The target was a DUF4890 domain-containing protein from Bacteroidota.

Target sequence: MKKLIFPLLLVFFAIGQAQTDKNSDLANNKSERHHLRLQDAKRTPAERANLQTKRMALHLDLTESQQKSVNALLLKQNEQRDLSFSAVKKDKEAGKQPTDAERYQQQVNRLDSQIAFQNEMKSILNEKQYAQWKTQREKSGKRLMMRKHHKGQHD

Starting minibinder sequence: DEFDVEVVVDGYAFKIKLYYDSFNDDGYLEVVASKGGDKPKTYFVYVDPEEDDLDDVIEDVIEEIKNQ

The predicted pose of the binder on its target:
Amino acid sequence: MKKLIFPLLLVFFAIGQAQTDKNSDLANNKSERHHLRLQDAKRTPAERANLQTKRMALHLDLTESQQKSVNALLLKQNEQRDLSFSAVKKDKEAGKQPTDAERYQQQVNRLDSQIAFQNEMKSILNEKQYAQWKTQREKSGKRLMMRKHHKGQHD
Amino acid sequence: DEFDVEVVVDGYAFKIKLYYDSFNDDGYLEVVASKGGDKPKTYFVYVDPEEDDLDDVIEDVIEEIKNQ
């Protein structure tokens, strides 16, 4: 299974840094947590698509028309990903493992989806923007994988 | 390359995999956690490949799950 990291998402960074024990000022020990990473995983597909579109607009100098088209494309992809997360969670919690044939078909489906997504993006972006978009995706994926490969902690 | 981490903390067993979605240019963790042989729970957590420190995200997620 391949692991690739998109470089384009500057997602909300709500950092929950206050933790554990409550102030006695609050009269009980219920935690007040301002930002939790598990809660951040529950952003809506539309919210994620909006942020991704704005980052792409800054990086690629998208027109307003291109932004609308990119937003619609990313929204659809985010909706499908959230459905996939729910399905995977259900299967894993039931102890279900994919067969070799199912793994192969999952990979075929992923590649077909990637090809379709790339073709749609190519139809929205001009030639220069598209080349920049592909280059940026490759660079960010290599950066994160190189960091993981060298060590499992800070630089 | 595949990132796959297994760790035990305070009676919890964690299996954590890093993925990124080339369609959306973002990353996420699949976290499977169980305590003492209890039924495992699965979480998905988004990771920003440009802004996040992966080790910090993993530590935060482990602490949040332990403190649920």
């Amino acid at each position: 299974m391949k692991k690739l990291i998109f470089p384009l998402l500057l997602v909300f960074f709500a950092i929950g840094q206050a933790q554990t024990d409550k102030n006695s000022d609050l009269a009980n020990n219920k935690s007040e947590r301002h930002h939790l990473r598990l809660q951040d995983a529950k952003r809506t597909p539309a919210e994620r698509a909006n942020l991704q579109t704005k980052r792409m607009a800054l990086h690629l100098d998208l027109t307003e028309s291109q932004q609308k088209s990119v937003n619609a494309l990313l929204l659809k992809q985010n909706e499908q990903r959230d459905l996939s997360f729910s399905a995977v969670k259900k299967d894993k919690e039931a102890g279900k493992q994919p067969t070799d044939a199912e793994r192969y078909q999952q990979q075929v489906n992923r590649l077909d989806s990637q090809i379709a997504f790339q073709n749609e993006m190519k139809s929205i972006l001009n030639e220069k923007q598209y080349a920049q978009w592909k280059t940026q995706r490759e660079k960010s994926g290599k950066r994160l994988m190189m960091r993981k490969h060298h060590k499992g902690q800070h630089d | 390359d595949e990132f796959d981490v297994e760790v035990v903390v305070d009676g919890y067993a964690f299996k954590i995999k890093l993925y990124y979605d080339s369609f959306n240019d973002d990353g996420y963790l699949e976290v499977v956690a169980s305590k003492g042989g209890d039924k495992p729970k699965t979480y998905f957590v988004y990771v920003d490949p440009e802004e996040d420190d992966l080790d910090d995200v993993i530590e935060d997620v482990i602490e949040e799950i332990k403190n649920q």

All structures and binding outcomes described here were predicted by computation rather than measured.

In round 1, the short version for Ser22Leu/Asp26Gln/Thr42Val was better predicted binding, and the variant became the parent sequence. In a binder loop, Leu22 kept serine's backbone hydrogen bond to target Arg137 and added packing against that residue, Gln114 and Phe117. On strand 4, Val42 extended its packing from target Lys89 to Lys92 and Glu93. Gln26 gave up a salt bridge to target Arg81 and a hydrogen bond to Gln52. Added nonpolar contact plausibly outweighed these losses, although the binder also moved and no replacement was tested alone.

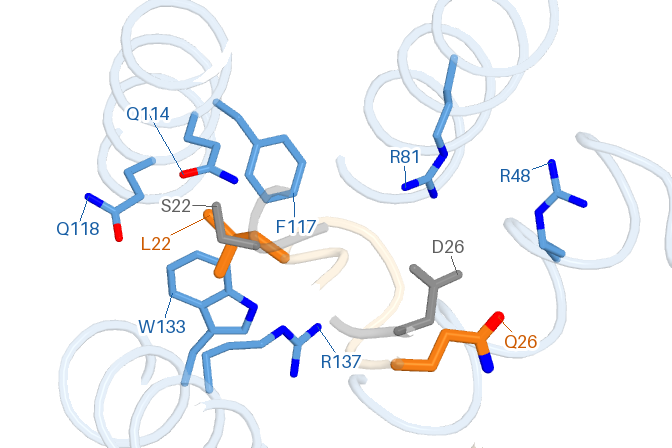
Ser22Leu and Asp26Gln with target Arg81, Gln114, Phe117 and Arg137, showing old side chains in gray, new ones in orange and target residues in blue. Each close-up shows one of several predicted models, with close polar atoms joined by dashes; only those that persist from model to model count as bonds in the text.

In round 2, predicted affinity following Asp25Tyr/Phe44Ile/Val47Leu decreased relative to the parent sequence. On binder strand 3, Asp25 had formed a salt bridge with target Arg137 and a hydrogen bond with Ser140, whereas tyrosine turned to Met56, His59 and Gln136. Binder Phe44 had covered target Phe85 and Val88, but the smaller isoleucine reached only Phe85. Leu47 made no lasting contact.

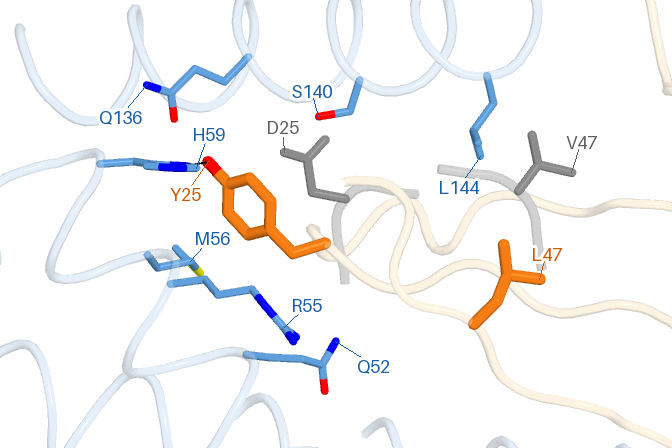
Asp25Tyr and Val47Leu with target Met56, His59, Gln136, Ser140 and Leu144.

In round 3, modelled engagement of the target by the Asp25Leu/Phe44Trp variant waned. Leu25 still lay against target Arg137 but could supply neither the salt bridge nor the hydrogen bond. Trp44, despite its larger ring system, also lost target Val88, suggesting that shape mattered more than size there.

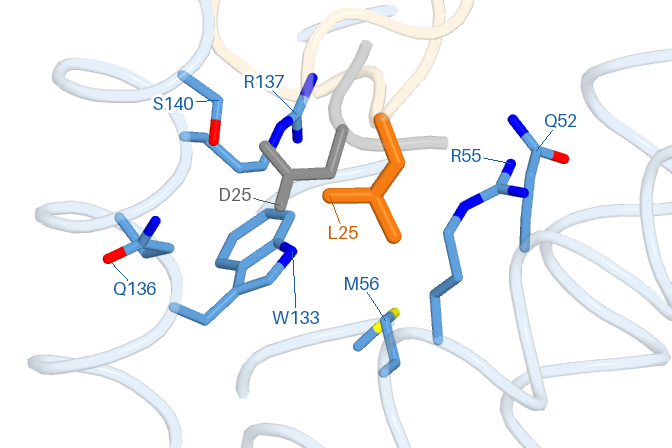
Asp25Leu with target Arg137 and Ser140.

In round 4, the computed reading of Glu2Asp/Lys39Tyr/Phe44Met was a probable loss in affinity. Binder positions 2 and 39 only grazed the target before and after. Met44 lost target Val88, as isoleucine and tryptophan had, and binder Tyr28 lost its contact with Phe85. Phenylalanine thus appeared to fit this hydrophobic patch best, although position 44 was never changed alone.

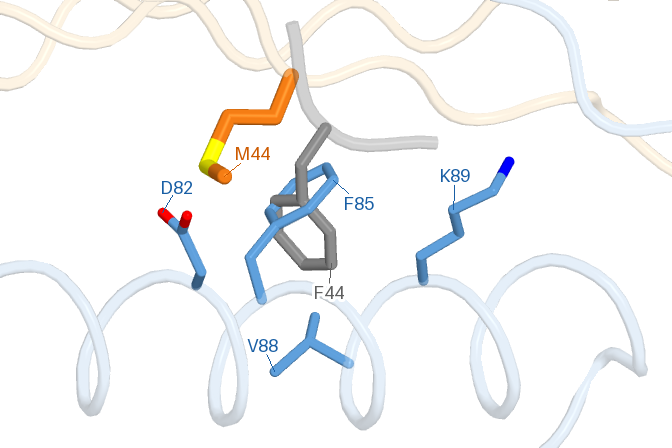
Phe44Met with target Phe85 and Val88.

In round 5, Pro40Gln/Tyr46Glu/Asn67Gln amounted to no real change in predicted binding, and the parent sequence was kept. On binder strand 4, Glu46 exchanged tyrosine's packing against target Arg48 and Phe85 for a salt bridge with Arg48, possibly an even trade. Gln40 gained a hydrogen bond to the backbone of target Lys92, while position 67 stayed clear of the interface.

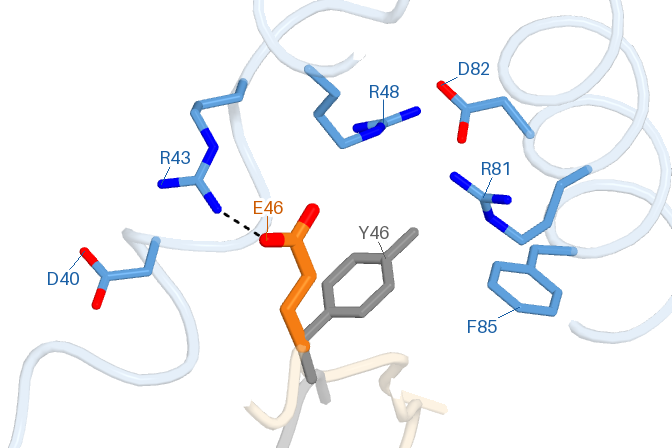
Tyr46Glu with target Arg48, Arg81 and Phe85.

In round 6, expected affinity after Val42Ile/Tyr43Leu fell far below that of the parent sequence. Ile42 still touched target Lys89, Lys92 and Glu93, but the backbone hydrogen bonds to Lys89 and Glu93 disappeared. Leu43 lost the contact that tyrosine had made with target Leu38. Either replacement may have unseated strand 4.

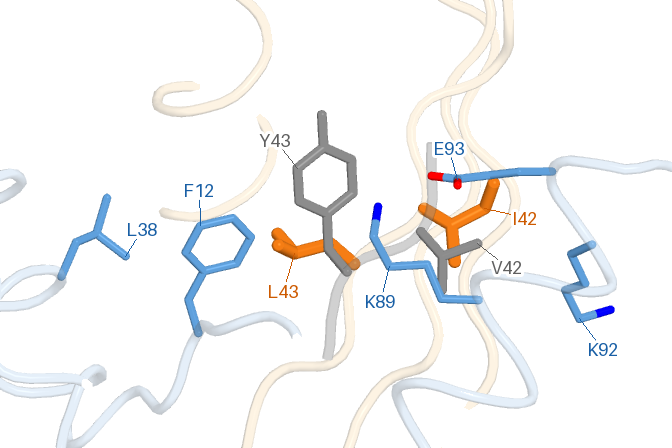
Val42Ile and Tyr43Leu with target Leu38, Lys89, Lys92 and Glu93.

In round 7, predicted engagement by the Asn24Thr/Pro49Ala variant intensified, making it the new parent sequence. Binder Asn24 had touched target Arg48 and hydrogen-bonded to Asn78. Threonine instead nestled against Leu74, Gln77 and Phe117, with a hydrogen bond to Arg81 and a backbone one to Gln52. Its methyl and hydroxyl groups plausibly suited this partly nonpolar site. Neighboring binder Phe23 gained target Gln118 and Arg137, while Ala49 had less contact with Leu144 than proline had.

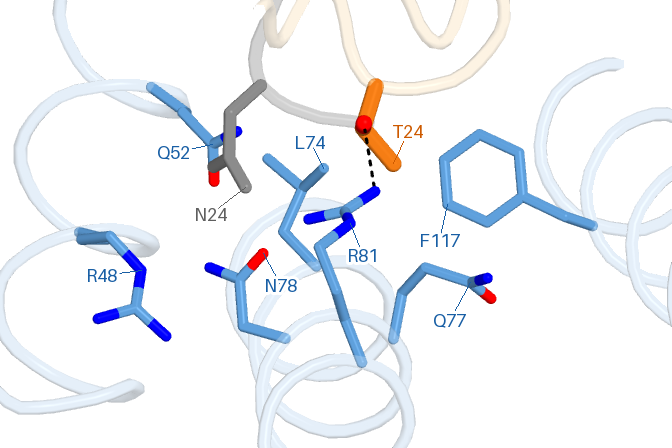
Asn24Thr with target Gln52, Leu74, Gln77, Arg81 and Phe117.

In round 8, the models indicated probably no real difference for Phe23Val/Tyr46Asp, which was not carried forward. Val23 retained target Gln114 and Phe117 but lost Gln118 and Arg137. Asp46 formed a salt bridge with target Arg81 in place of tyrosine's broad packing and hydrogen bonds to Arg48 and Asp82. Binder Asp21 lost its own bridge to Arg81, so gains and losses may have cancelled.

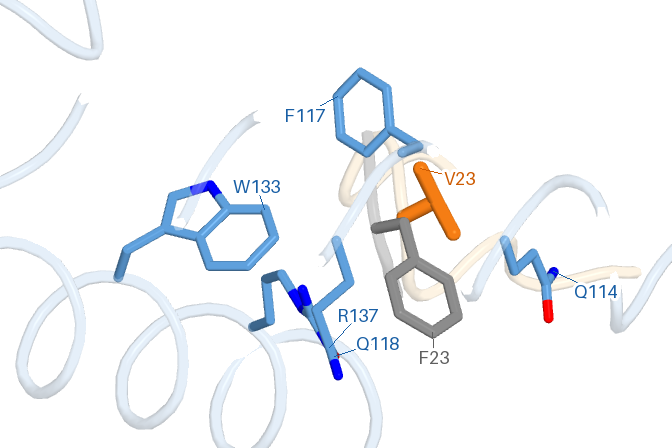
Phe23Val with target Gln114, Phe117, Gln118 and Arg137.

In round 9, the result for Gln26Ile/Glu50Arg/Glu63Lys was weaker predicted binding. Ile26 moved from target Arg81 to Gln52, and nearby binder Leu22 and Thr24 lost contacts. Glu50 had rested against target Arg143, whereas Arg50 hardly reached it, consistent with repulsion between like charges. Position 63 had no persistent contact in either form.

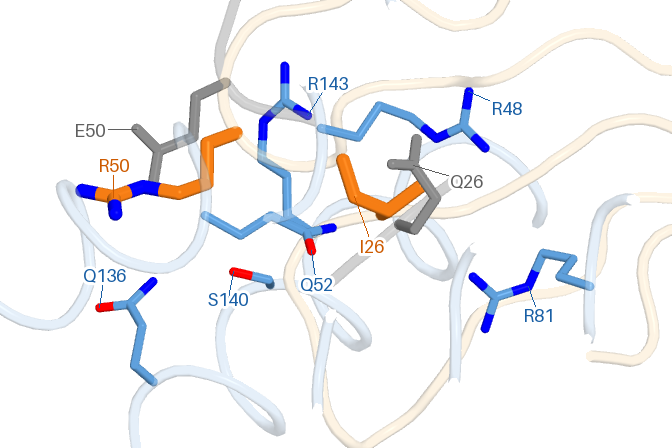
Glu50Arg and Gln26Ile with target Gln52, Arg81 and Arg143.

In round 10, computed affinity following Phe23Pro/Glu63Asn was maintained, and the parent sequence stood. Like valine, Pro23 held target Gln114 and Phe117 while releasing Gln118 and Arg137, suggesting that a smaller nonpolar residue could supply the main contacts of this loop position. Asn63 remained away from the target.

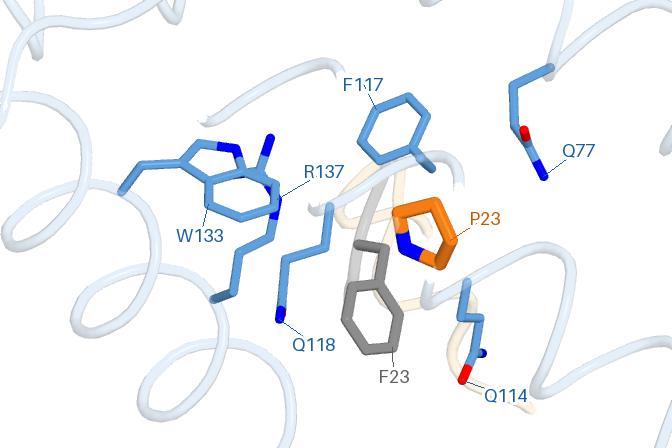
Phe23Pro with target Gln114, Phe117, Gln118 and Arg137.

In round 11, modelled engagement by the Asp25Ser/Pro40Asp variant persisted unchanged, leaving the parent sequence in place. Ser25 lost aspartate's hydrogen bond to target Ser140 and only brushed Arg137, so that bond appeared dispensable. Binder position 40 remained peripheral, near target Glu93.

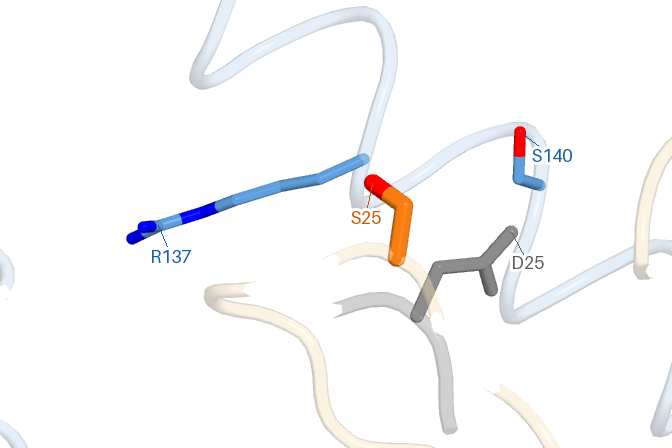
Asp25Ser with target Arg137 and Ser140.

In round 12, the computed verdict on Gly27Ala/Asp52Tyr/Glu63Gln was no real difference in affinity, and it was not adopted. Tyr52 abandoned aspartate's salt bridge to target Arg37, while Ala27 and Gln63 made little or no contact. As the binder repositioned, its Asp4 and Leu18 gained polar contacts with target Lys148, which may have compensated.

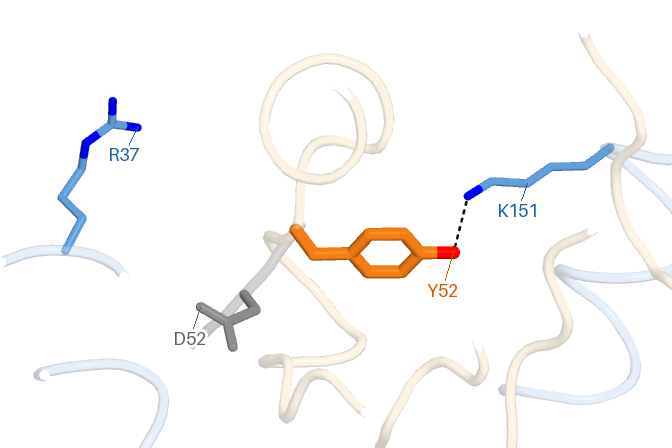
Asp52Tyr with target Arg37 and Lys151.

In round 13, Asp25His/Lys41Tyr gave worse predicted binding. His25 kept the hydrogen bond to target Ser140 and added contact with Gln136, while position 41 stayed marginal. However, binder Thr24 lost its hydrogen bonds to target Gln52 and Arg81, and Phe23 lost Gln118. A ring at position 25 may have disturbed the adjoining loop.

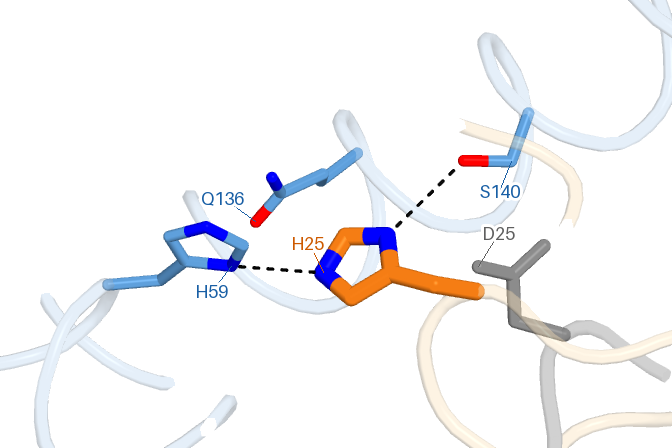
Asp25His with target Gln136 and Ser140.

In round 14, predicted affinity after Tyr46Arg/Glu50Asp dropped sharply against the parent sequence. Arg46 formed salt bridges with target Asp40 and Asp82, but lost tyrosine's packing against Arg81 and Phe85 and placed a positive charge beside Arg48. Since acidic residues had been tolerated here, repulsion was a plausible cause. Asp50 traded packing against target Arg143 for a backbone hydrogen bond, and its effect could not be separated.

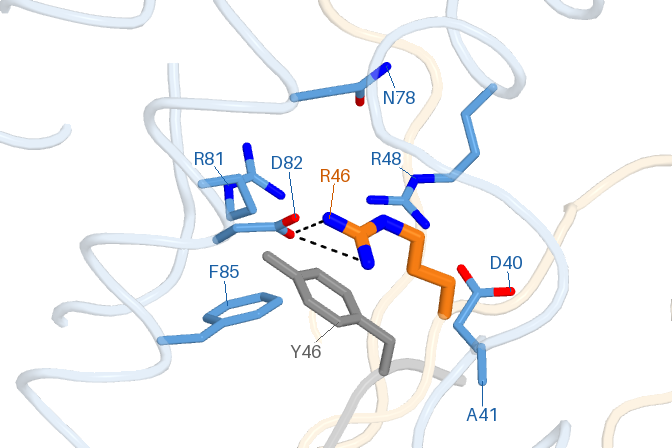
Tyr46Arg with target Asp40, Arg48, Arg81, Asp82 and Phe85.

In round 15, expected engagement by the Asp60Leu/Glu63Ala/Glu64Asp variant held level, and the parent sequence was retained. On the binder helix, Leu60 lost salt bridges to target Arg33 and Arg37, the shorter Asp64 no longer reached His34 or Leu38, and Ala63 made no contact. These losses did not explain the neutral outcome.

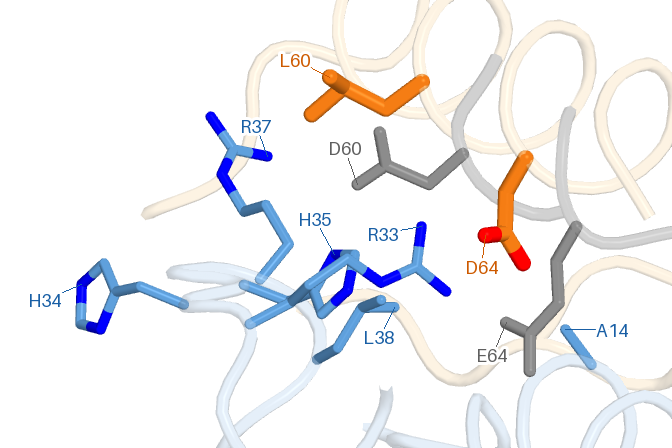
Glu64Asp and Asp60Leu with target Arg33, His34, Arg37 and Leu38.

In round 16, the prediction for Asp25Gln/Tyr46Asp/Val57Ala was a probable gain in affinity, and the variant became the parent sequence. Gln25 exchanged the hydrogen bond to target Ser140 for packing against Arg137, and Asp46 again paired with Arg81. Ala57 drew back from target Arg37, while binder Asp60 gained His34 and Glu50 bonded to Ser140. Thr24 lost hydrogen bonds as in round 13, so those bonds did not by themselves decide the outcome. Because Tyr46Asp had also appeared in a neutral variant, the gain could be assigned only to the combination.

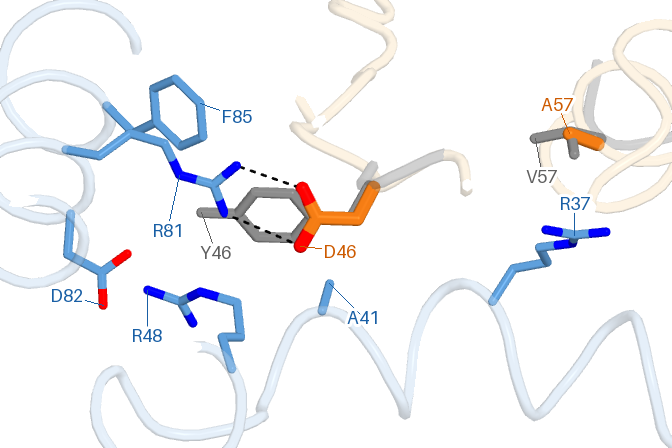
Tyr46Asp and Val57Ala with target Arg37, Arg48, Arg81 and Phe85.

The best design overall carried Ser22Leu/Asn24Thr/Asp25Gln/Asp26Gln/Thr42Val/Tyr46Asp/Pro49Ala/Val57Ala. It was predicted to bind far better than the starting design, with a confidently modelled interface.

Final sequence: DEFDVEVVVDGYAFKIKLYYDLFTQQGYLEVVASKGGDKPKVYFVDVDAEEDDLDDAIEDVIEEIKNQ

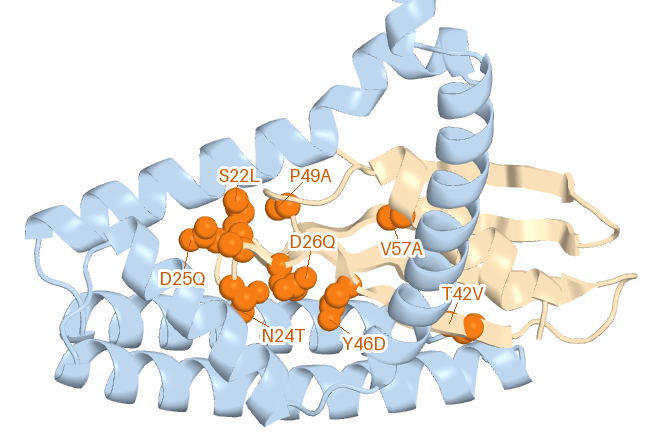
The final complex, with the target in pale blue, the binder in pale orange and side chains that differ from the start as orange spheres.

Overall, the predictions favored two areas of largely nonpolar contact. Binder Leu22, Phe23 and Thr24 covered the target surface around Leu74, Gln114, Phe117 and Arg137, with smaller nonpolar residues tolerated at position 23. On strand 4, Val42 held target Lys89 and Glu93 through backbone hydrogen bonds, while Phe44 spanned Phe85 and Val88. Binder Leu18 and Tyr20 added packing against target Leu144.

Around these areas, the models favored acidic side chains facing the target's arginines, notably binder Asp46 at Arg81 and Glu50 near Arg143, although the salt bridges from positions 52 and 60 proved expendable. Position 25 accepted aspartate, serine or glutamine. With the caveat that replacements were always tested in groups, the predictions argued against tyrosine, leucine or histidine at position 25, arginine at 46 or 50, replacing Phe44, and changing Val42 and Tyr43 together.